Designing an antibody Fv against a Microviridae nonstructural protein

The binder covered a largely helical surface of a nonstructural protein from unclassified Microviridae, along with the adjoining loops and the end of the target chain. This surface was rich in aspartate and glutamate, interspersed with isoleucine, histidine and arginine.

Target sequence: MAIQQIYALRDIKVDAFNKPVLLQNRAVLERALIDAIHDEGNTISIHPEDFQAFHLGEYDESTGKITAKPAEHLFNLSDLGE

Starting Fv: VH: EVQLVESGGGLVQPGGSLRLSCAASGFTLSNKFMHWVRQSPGKGLEWVARINTASGYARYADSVKGRFTISADTSKNTAYLQMNSLRAEDTAIYYCSRLVRINGVYRSYWGQGTLVTVSS VL: DIQMTQSPILLSASVGDRVTITCRASQDITDILAWYQQRTNGSPRLLIYSASNLASGVPSRFSGSRSGTDFTLTISSLQPEDEADYYCQQYLRLPLTFGAGTKVEIK

Predicted starting complex, target first:
């Protein structure tokens, strides 16, 4: 059973985190965000400077256990290579 | 048909200024990222600047920061690169380019380039 | 900044040859790497994105692969129209950075 990582984007204009997502690792997150930023119909591509990526913890698929940690800043979406 | 056409290149003395234009057709520039990339025999391809045309937010390579300004006029469907305090090492062909993902497939668009020569 | 070290600088090969160009990133960029072709007097043309995905309209003789921070562009059977300069480029983070290029010549 896989451990999933819990990520969320923080919207700095409203000072709030968007709904978290479960992904295998940071590389999967980065690929998804790079694709989203280049996507013509994606709102992230309109204002990437408003978003920051955070790691929040882990989810164990075998037990249903969530292990949270203080939100860890990973990178700003404005620094991705659009 | 999507097209990007650069203009405004030419010969200029060190310390001088030029403004490059990138006229877009076949798509609307609003809500688009646009890049300037330059190419020289000594340094090859070098990213220069990027603008988010929706917000006006811009990023610059360290080599041009403080000297170059990227902007866009969406009413004219045109992006610009204002180049000030030009140096010999700024001599290059300047391209505007756009990378976009449509239906899961990336497409890359480049203009034909405009030559900037900085020489006394 | 992420540096892209590309080799060889110059490659001379015959039509039908298998051609391999390599590119090394100075940092982990995952698979967020592109390959461009530029013919004489032309603009760059996207060949490969995400390290291994063929761009639209690119012949299947082109392929890309990744091993860690090492990336390879392969032309399985070189054709006359493949005479060009080839560049790798990372697009994970700004500044966007390119390899120095490989000139492929038909001998």
């Amino acid at each position: 059973m896989a451990i999933q990582q819990i990520y969320a984007l923080r919207d700095i204009k409203v000072d709030a985190f968007n709904k978290p997502v479960l992904l295998q690792n940071r590389a999967v997150l980065e690929r998804a965000l790079i694709d989203a930023i280049h996507d013509e119909g994606n709102t992230i591509s309109i204002h990437p400077e408003d978003f920051q990526a955070f790691h929040l913890g882990e989810y164990d698929e075998s037990t249903g256990k969530i292990t949270a940690k203080p939100a860890e800043h990973l990178f700003n979406l404005s620094d991705l290579g659009e | 048909e999507v097209q990007l056409v650069e203009s405004g290149g030419g010969l200029v003395q060190p310390g001088g200024s030029l403004r490059l234009s990138c006229a877009a057709s076949g798509f609307t520039l609003s809500n688009k990222f646009m890049h300037w990339v330059r190419q020289s025999p000594g340094k090859g391809l070098e990213w220069v600047a990027r603008i988010n045309t929706a917000s006006g937010y811009a990023r610059y390579a360290d080599s041009v920061k403080g000297r170059f300004t990227i902007s866009a006029d969406t009413s004219k469907n045109t992006a610009y690169l204002q180049m000030n305090s030009l140096r010999a090492e700024d001599t290059a062909i300047y391209y505007c380019s756009r990378l976009v993902r449509i239906n899961g497939v990336y497409r890359s668009y480049w203009g034909q380039g405009t030559l900037v020569t900085v020489s006394s | 900044d992420i540096q892209m070290t590309q080799s060889p600088i110059l490659l001379s090969a015959s039509v039908g040859d298998r051609v391999t160009i390599t590119c090394r990133a100075s940092q982990d960029i995952t698979d967020i790497l592109a390959w461009y072709q530029q013919r004489t007097n032309g603009s760059p043309r996207l060949l490969i994105y995400s390290a291994s995905n063929l761009a639209s309209g690119v012949p299947s003789r082109f392929s890309g692969s990744r091993s860690g921070t090492d990336f390879t562009l392969t032309i399985s059977s070189l054709q006359p129209e493949d005479e060009a300069d080839y560049y790798c480029q990372q697009y994970l983070r700004l500044p966007l950075t390119f390899g120095a290029g490989t000139k492929v010549e038909i001998k």

All structures and binding effects described here were predicted by a model, and none is an experimental result. Binder residues are marked HC (heavy chain) or LC (light chain), and unmarked residues belong to the target. Numbering runs sequentially along each chain. Each design was made from, and compared with, the best so far, called the incumbent.

1. LC Y91T, in CDR-L3, left predicted affinity about the same, and the starting Fv remained the incumbent. Tyrosine had rested against Ile34, whereas threonine met Glu82 and formed a backbone-to-backbone hydrogen bond with it. HC Leu99 also lost contact with His38, so gains and losses may have cancelled.

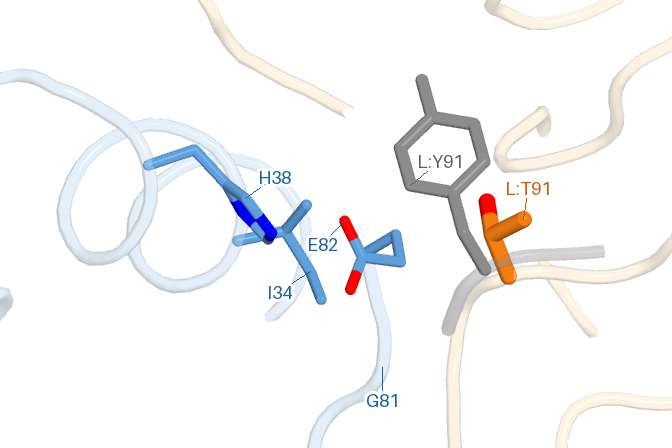
LC Y91T, with the old side chain in gray, the new one in orange, and target Ile34, His38, Gly81 and Glu82 in blue. Throughout, dashed lines are the polar contacts of just the one model drawn; the text follows the consensus of the predictions, so the two can differ.

2. LC Y91K increased predicted affinity and became the incumbent. Like threonine, lysine exchanged Ile34 for contact and a backbone hydrogen bond with Glu82. Meanwhile, HC Arg98 and HC Val100 lost Glu40, and HC Arg101 lost its backbone bond to His38. These contacts did not explain the advantage over threonine, but a positive charge plausibly suited the acidic surroundings.

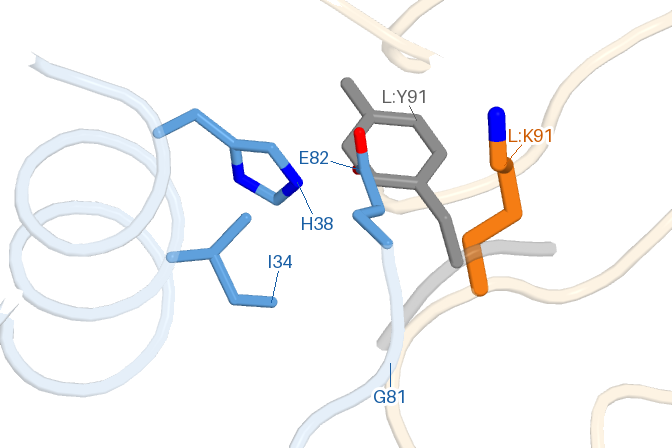
LC Y91K with target Ile34, His38, Gly81 and Glu82.

3. HC Y106W, in CDR-H3, came out ahead in the prediction and was kept. Tyrosine had hydrogen-bonded to Asp35 and touched His38. Tryptophan gave up that bond but spanned Ile34, His38 and Glu82, suggesting that broader packing was worth more here. HC Phe33 also reached His38, and LC Lys91 gained a salt bridge to Glu82.

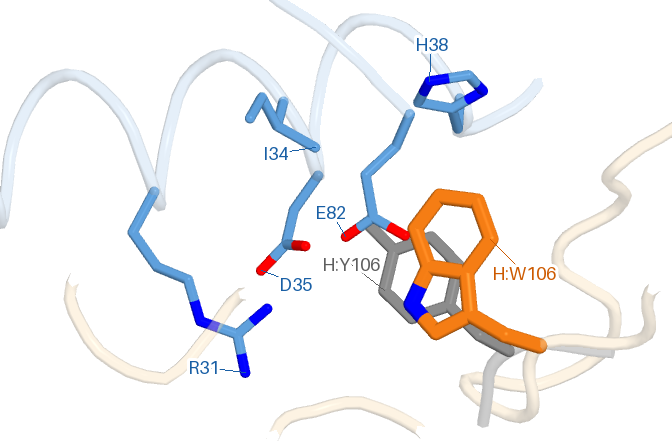
HC Y106W with target Ile34, Asp35, His38 and Glu82.

4. HC R50F, in CDR-H2, gave a far poorer predicted binder and was discarded. Arginine had hydrogen-bonded to the backbone of Ser78, Leu80 and Gly81, which a phenyl ring cannot do. That loss was a likely cause, although the new complex could not be modelled reliably.

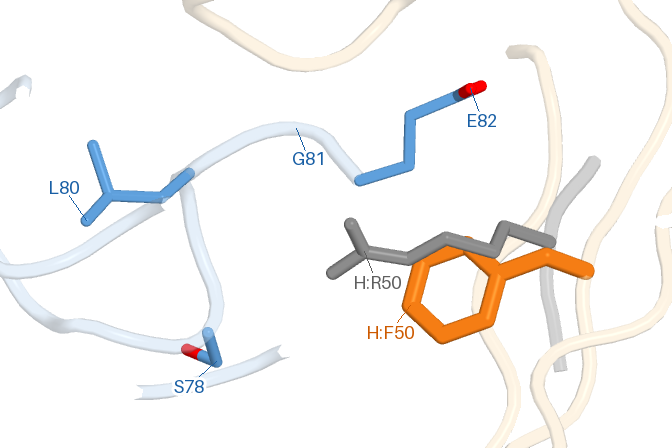
HC R50F with target Ser78, Leu80, Gly81 and Glu82.

5. HC S55I, in CDR-H2, was predicted to diminish binding and was dropped. Serine's hydrogen bond to Glu49 gave way to glancing contacts with Ile46, His47 and Glu49, apparently too little to repay the lost hydroxyl. HC Arg101 also lost contact with His38.

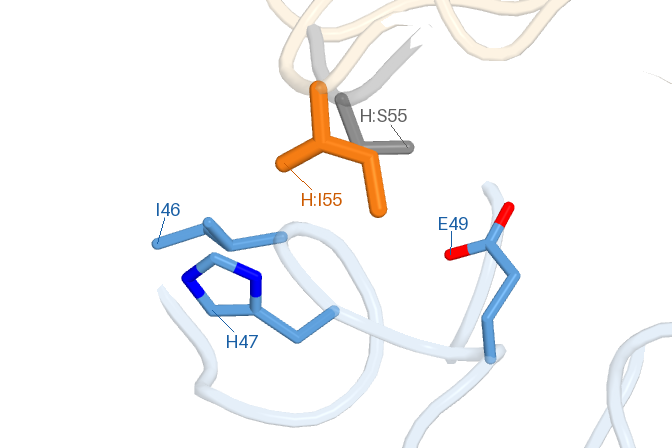
HC S55I with target Ile46, His47 and Glu49.

6. LC K91I sharply decreased predicted affinity, so lysine stayed. It had engaged Glu82 through packing, a backbone hydrogen bond and a salt bridge. No dependable structure emerged for isoleucine, but an uncharged, branched side chain may have been poorly suited to this acidic neighbor.

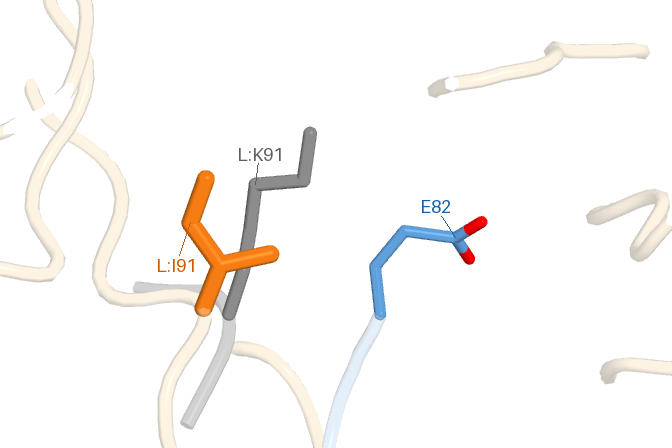
LC K91I with target Glu82.

7. LC T30P, in CDR-L1, was predicted to boost binding and was carried forward. Proline lay against Ala27 just as threonine had, while LC Lys91 lost its salt bridge to Glu82. The contacts therefore did not account for the gain. Proline's restricted backbone may have steadied the loop.

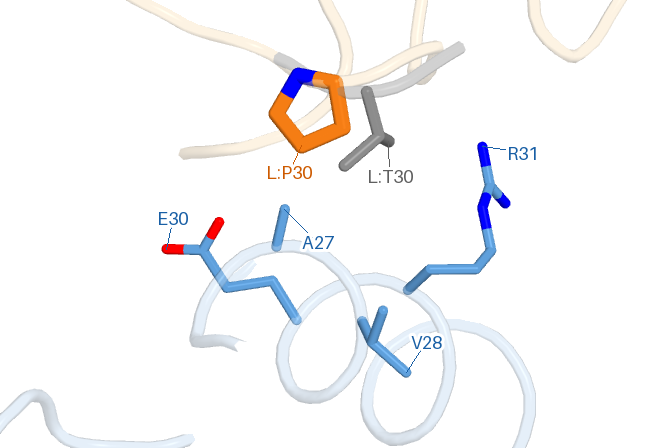
LC T30P with target Ala27, Val28, Glu30 and Arg31.

8. HC Y57P, in CDR-H2, came out behind in the prediction and was not kept. Tyrosine had lain across Glu49 and Ser78, but proline reached only Glu49. A new hydrogen bond from HC Ser55 to the Ile46 backbone seemingly did not make up for the missing aromatic ring.

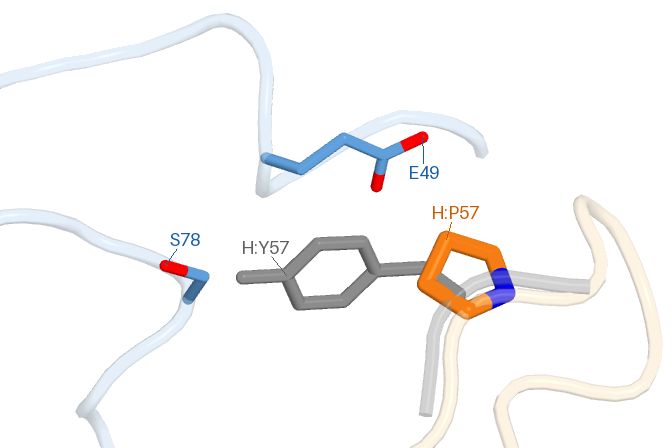
HC Y57P with target Glu49 and Ser78.

9. With HC F33I, in CDR-H1, the Fv was expected to be a weaker binder, and the incumbent stood. Phenylalanine had covered Ile37 and His38, while isoleucine retained only His38. Nearby, HC Asn52 switched its hydrogen bond from the backbone of Ile46 to that of Ser45, HC Ala54 met Ile46, and HC Ser55 traded Glu49 for the Ile46 backbone. Either the reduced coverage or this rearrangement could have been responsible.

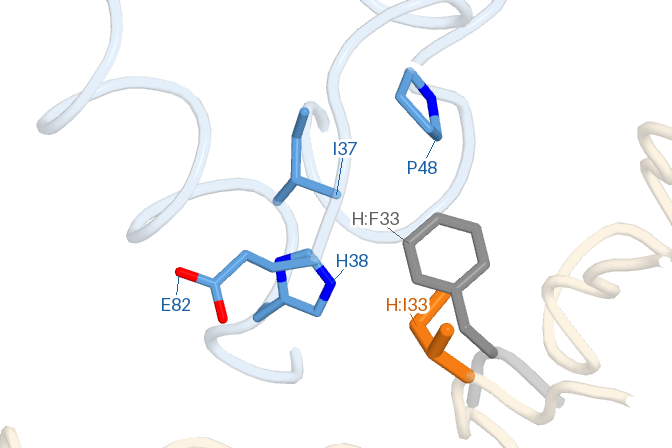
HC F33I with target Ile37, His38, Pro48 and Glu82.

10. HC S55T made little difference to predicted affinity and was not adopted. Threonine preserved the hydrogen bond to Glu49 and added packing against His47 and Glu49. Taken with the isoleucine replacement, this suggested that the hydroxyl mattered more than added bulk.

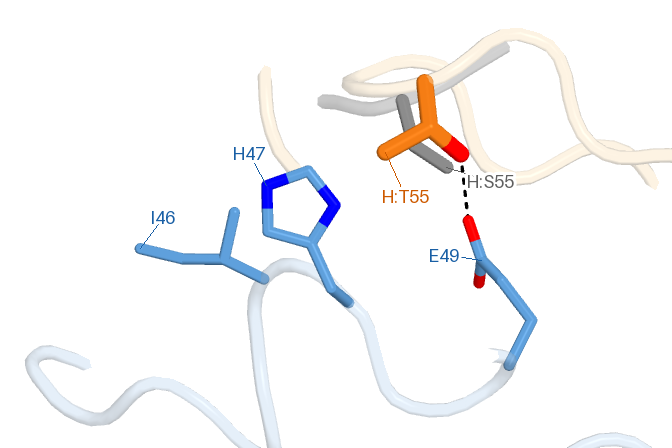
HC S55T with target Ile46, His47 and Glu49.

11. LC R93L, in CDR-L3, came out about level in the prediction, so arginine remained. It had formed a salt bridge with Glu30 while sitting near the like-charged Arg26. Leucine shed both the attraction and the repulsion and settled against Asp79 and Leu80, apparently an even trade.

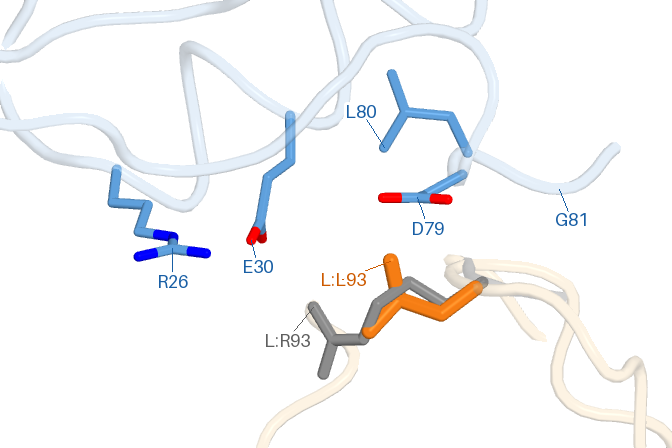
LC R93L with target Arg26, Glu30, Asp79 and Leu80.

12. LC K91Y, a return to the starting residue, gave a much poorer predicted binder and was rejected. Tyrosine kept the contact and backbone bond with Glu82 and regained Ile34. Glu82 also gained contacts with HC Phe33 and HC His35, including a hydrogen bond to the latter, but lost LC Ile32. These changes did not readily explain so large a fall, which pointed again to the positive charge.

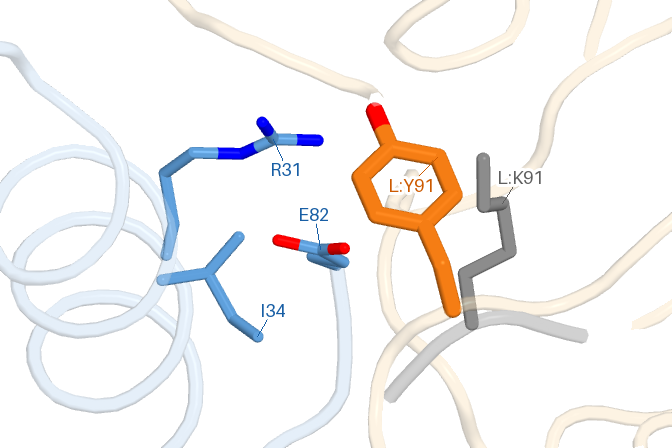
LC K91Y with target Arg31, Ile34 and Glu82.

13. HC F33H decreased predicted affinity and was set aside. Histidine hydrogen-bonded to the Glu82 backbone, and LC Leu96 gained contact with Gly81, but phenylalanine's packing against Ile37 and His38 disappeared. Both replacements at this position had lost Ile37, suggesting that this nonpolar contact was valuable.

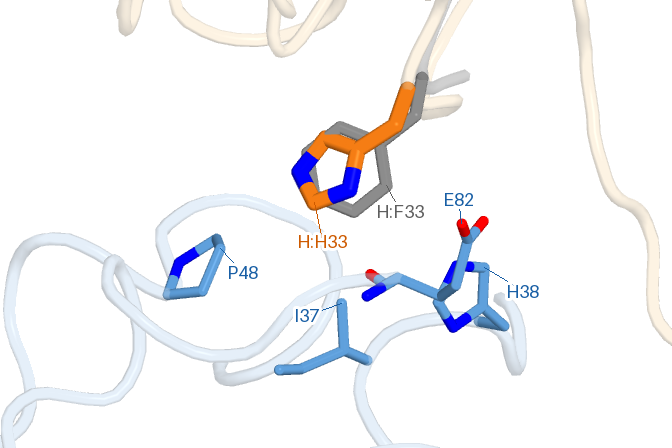
HC F33H with target Ile37, His38, Pro48 and Glu82.

14. LC D31E, in CDR-L1, left predicted binding essentially unchanged and was not retained. Either acid formed a salt bridge with Arg31, so the pairing seemed to tolerate an extra methylene group without profiting from it.

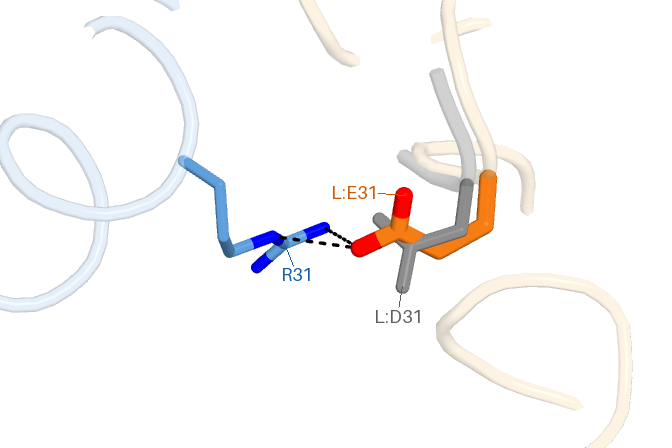
LC D31E with target Arg31.

15. The reversion HC W106Y came out behind in the prediction, and tryptophan stayed. Tyrosine recovered the hydrogen bond to Asp35 and still touched His38 and Glu82, but lost Ile34. LC Ile32 also exchanged Glu82 for Glu30. As in design 3, the larger ring's reach appeared more useful than the hydroxyl.

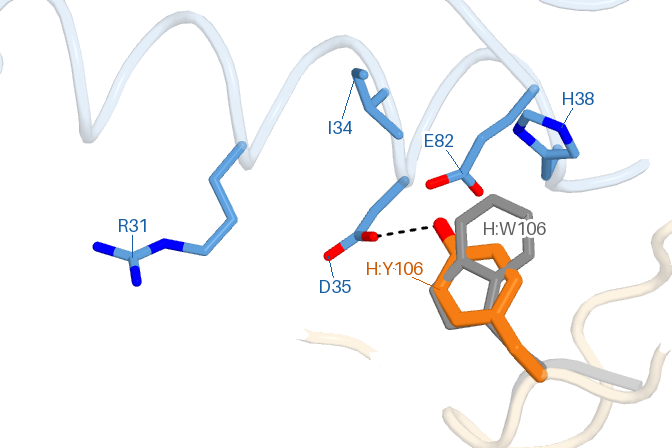
HC W106Y with target Ile34, Asp35, His38 and Glu82.

16. HC N31L, in CDR-H1, had no clear effect on predicted affinity, and the incumbent was unchanged. Neither asparagine nor leucine made a persistent contact with the target, which probably explained the indifference.

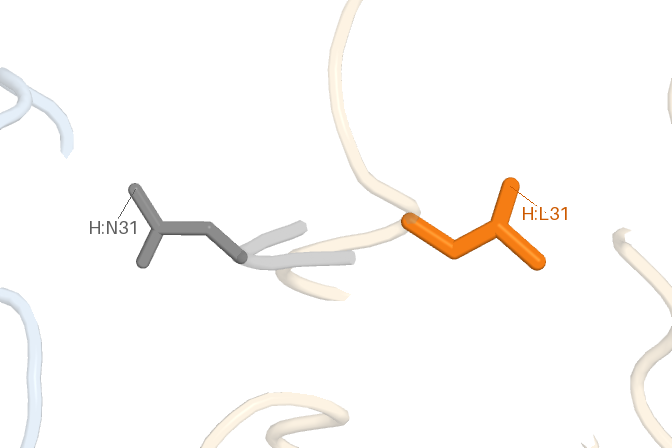
HC N31L, with the old binder laid onto the new pose and no target residue close enough to be drawn.

17. HC L99H, in CDR-H3, produced a better predicted binder and became the incumbent. Leucine had simply rested against Glu82, whereas histidine kept that contact and added a hydrogen bond. A polar partner presumably suited this charged residue better than a hydrocarbon did.

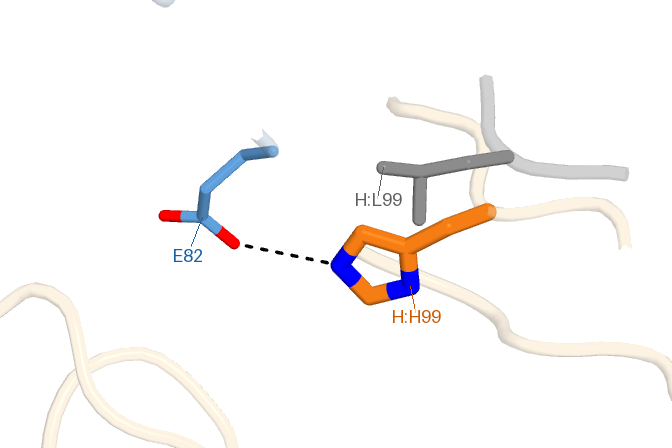
HC L99H with target Glu82.

The best design overall was design 17, which combined LC Y91K, LC T30P, HC Y106W and HC L99H. It was expected to be a far stronger binder than the starting Fv, and its interface was modelled with confidence.

Final Fv: VH: EVQLVESGGGLVQPGGSLRLSCAASGFTLSNKFMHWVRQSPGKGLEWVARINTASGYARYADSVKGRFTISADTSKNTAYLQMNSLRAEDTAIYYCSRHVRINGVWRSYWGQGTLVTVSS VL: DIQMTQSPILLSASVGDRVTITCRASQDIPDILAWYQQRTNGSPRLLIYSASNLASGVPSRFSGSRSGTDFTLTISSLQPEDEADYYCQQKLRLPLTFGAGTKVEIK

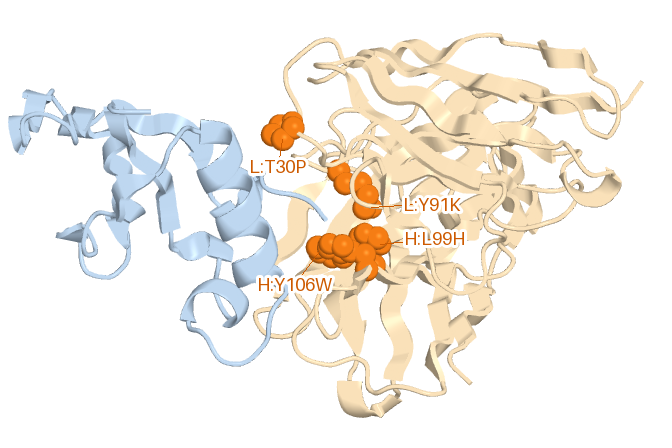
The whole final complex, with the target in pale blue, the binder in pale orange and the side chains that differ from the start as orange spheres.

The predictions favored a binder that met this acidic surface with positive charge and hydrogen-bond donors, particularly around the end of the target chain. LC Lys91 and HC His99 engaged Glu82, and HC Arg50 bonded to the backbone of Ser78 and Leu80. HC Arg59 paired with Asp79, and HC Arg101 with Asp35 and Asp39, while LC Leu92 and LC Leu94 made backbone bonds to Gly81 and Asp79, although these four binder positions were never varied.

Large aromatic side chains were favored at HC Trp106, over Ile34, His38 and Glu82, at HC Phe33, over Ile37 and His38, and at HC Tyr57, across Glu49 and Ser78. The predictions also preferred proline at LC 30, beside Ala27, and a small hydroxyl-bearing residue at HC 55 for Glu49. Either acid served at LC 31 opposite Arg31, and leucine was tolerated at LC 93 and HC 31.

The changes most strongly disfavored were large uncharged replacements for HC Arg50 or LC Lys91. Shrinking the aromatic side chains at HC 33, HC 57 or HC 106, even when a new hydrogen bond appeared, or removing the hydroxyl at HC 55 also diminished predicted binding.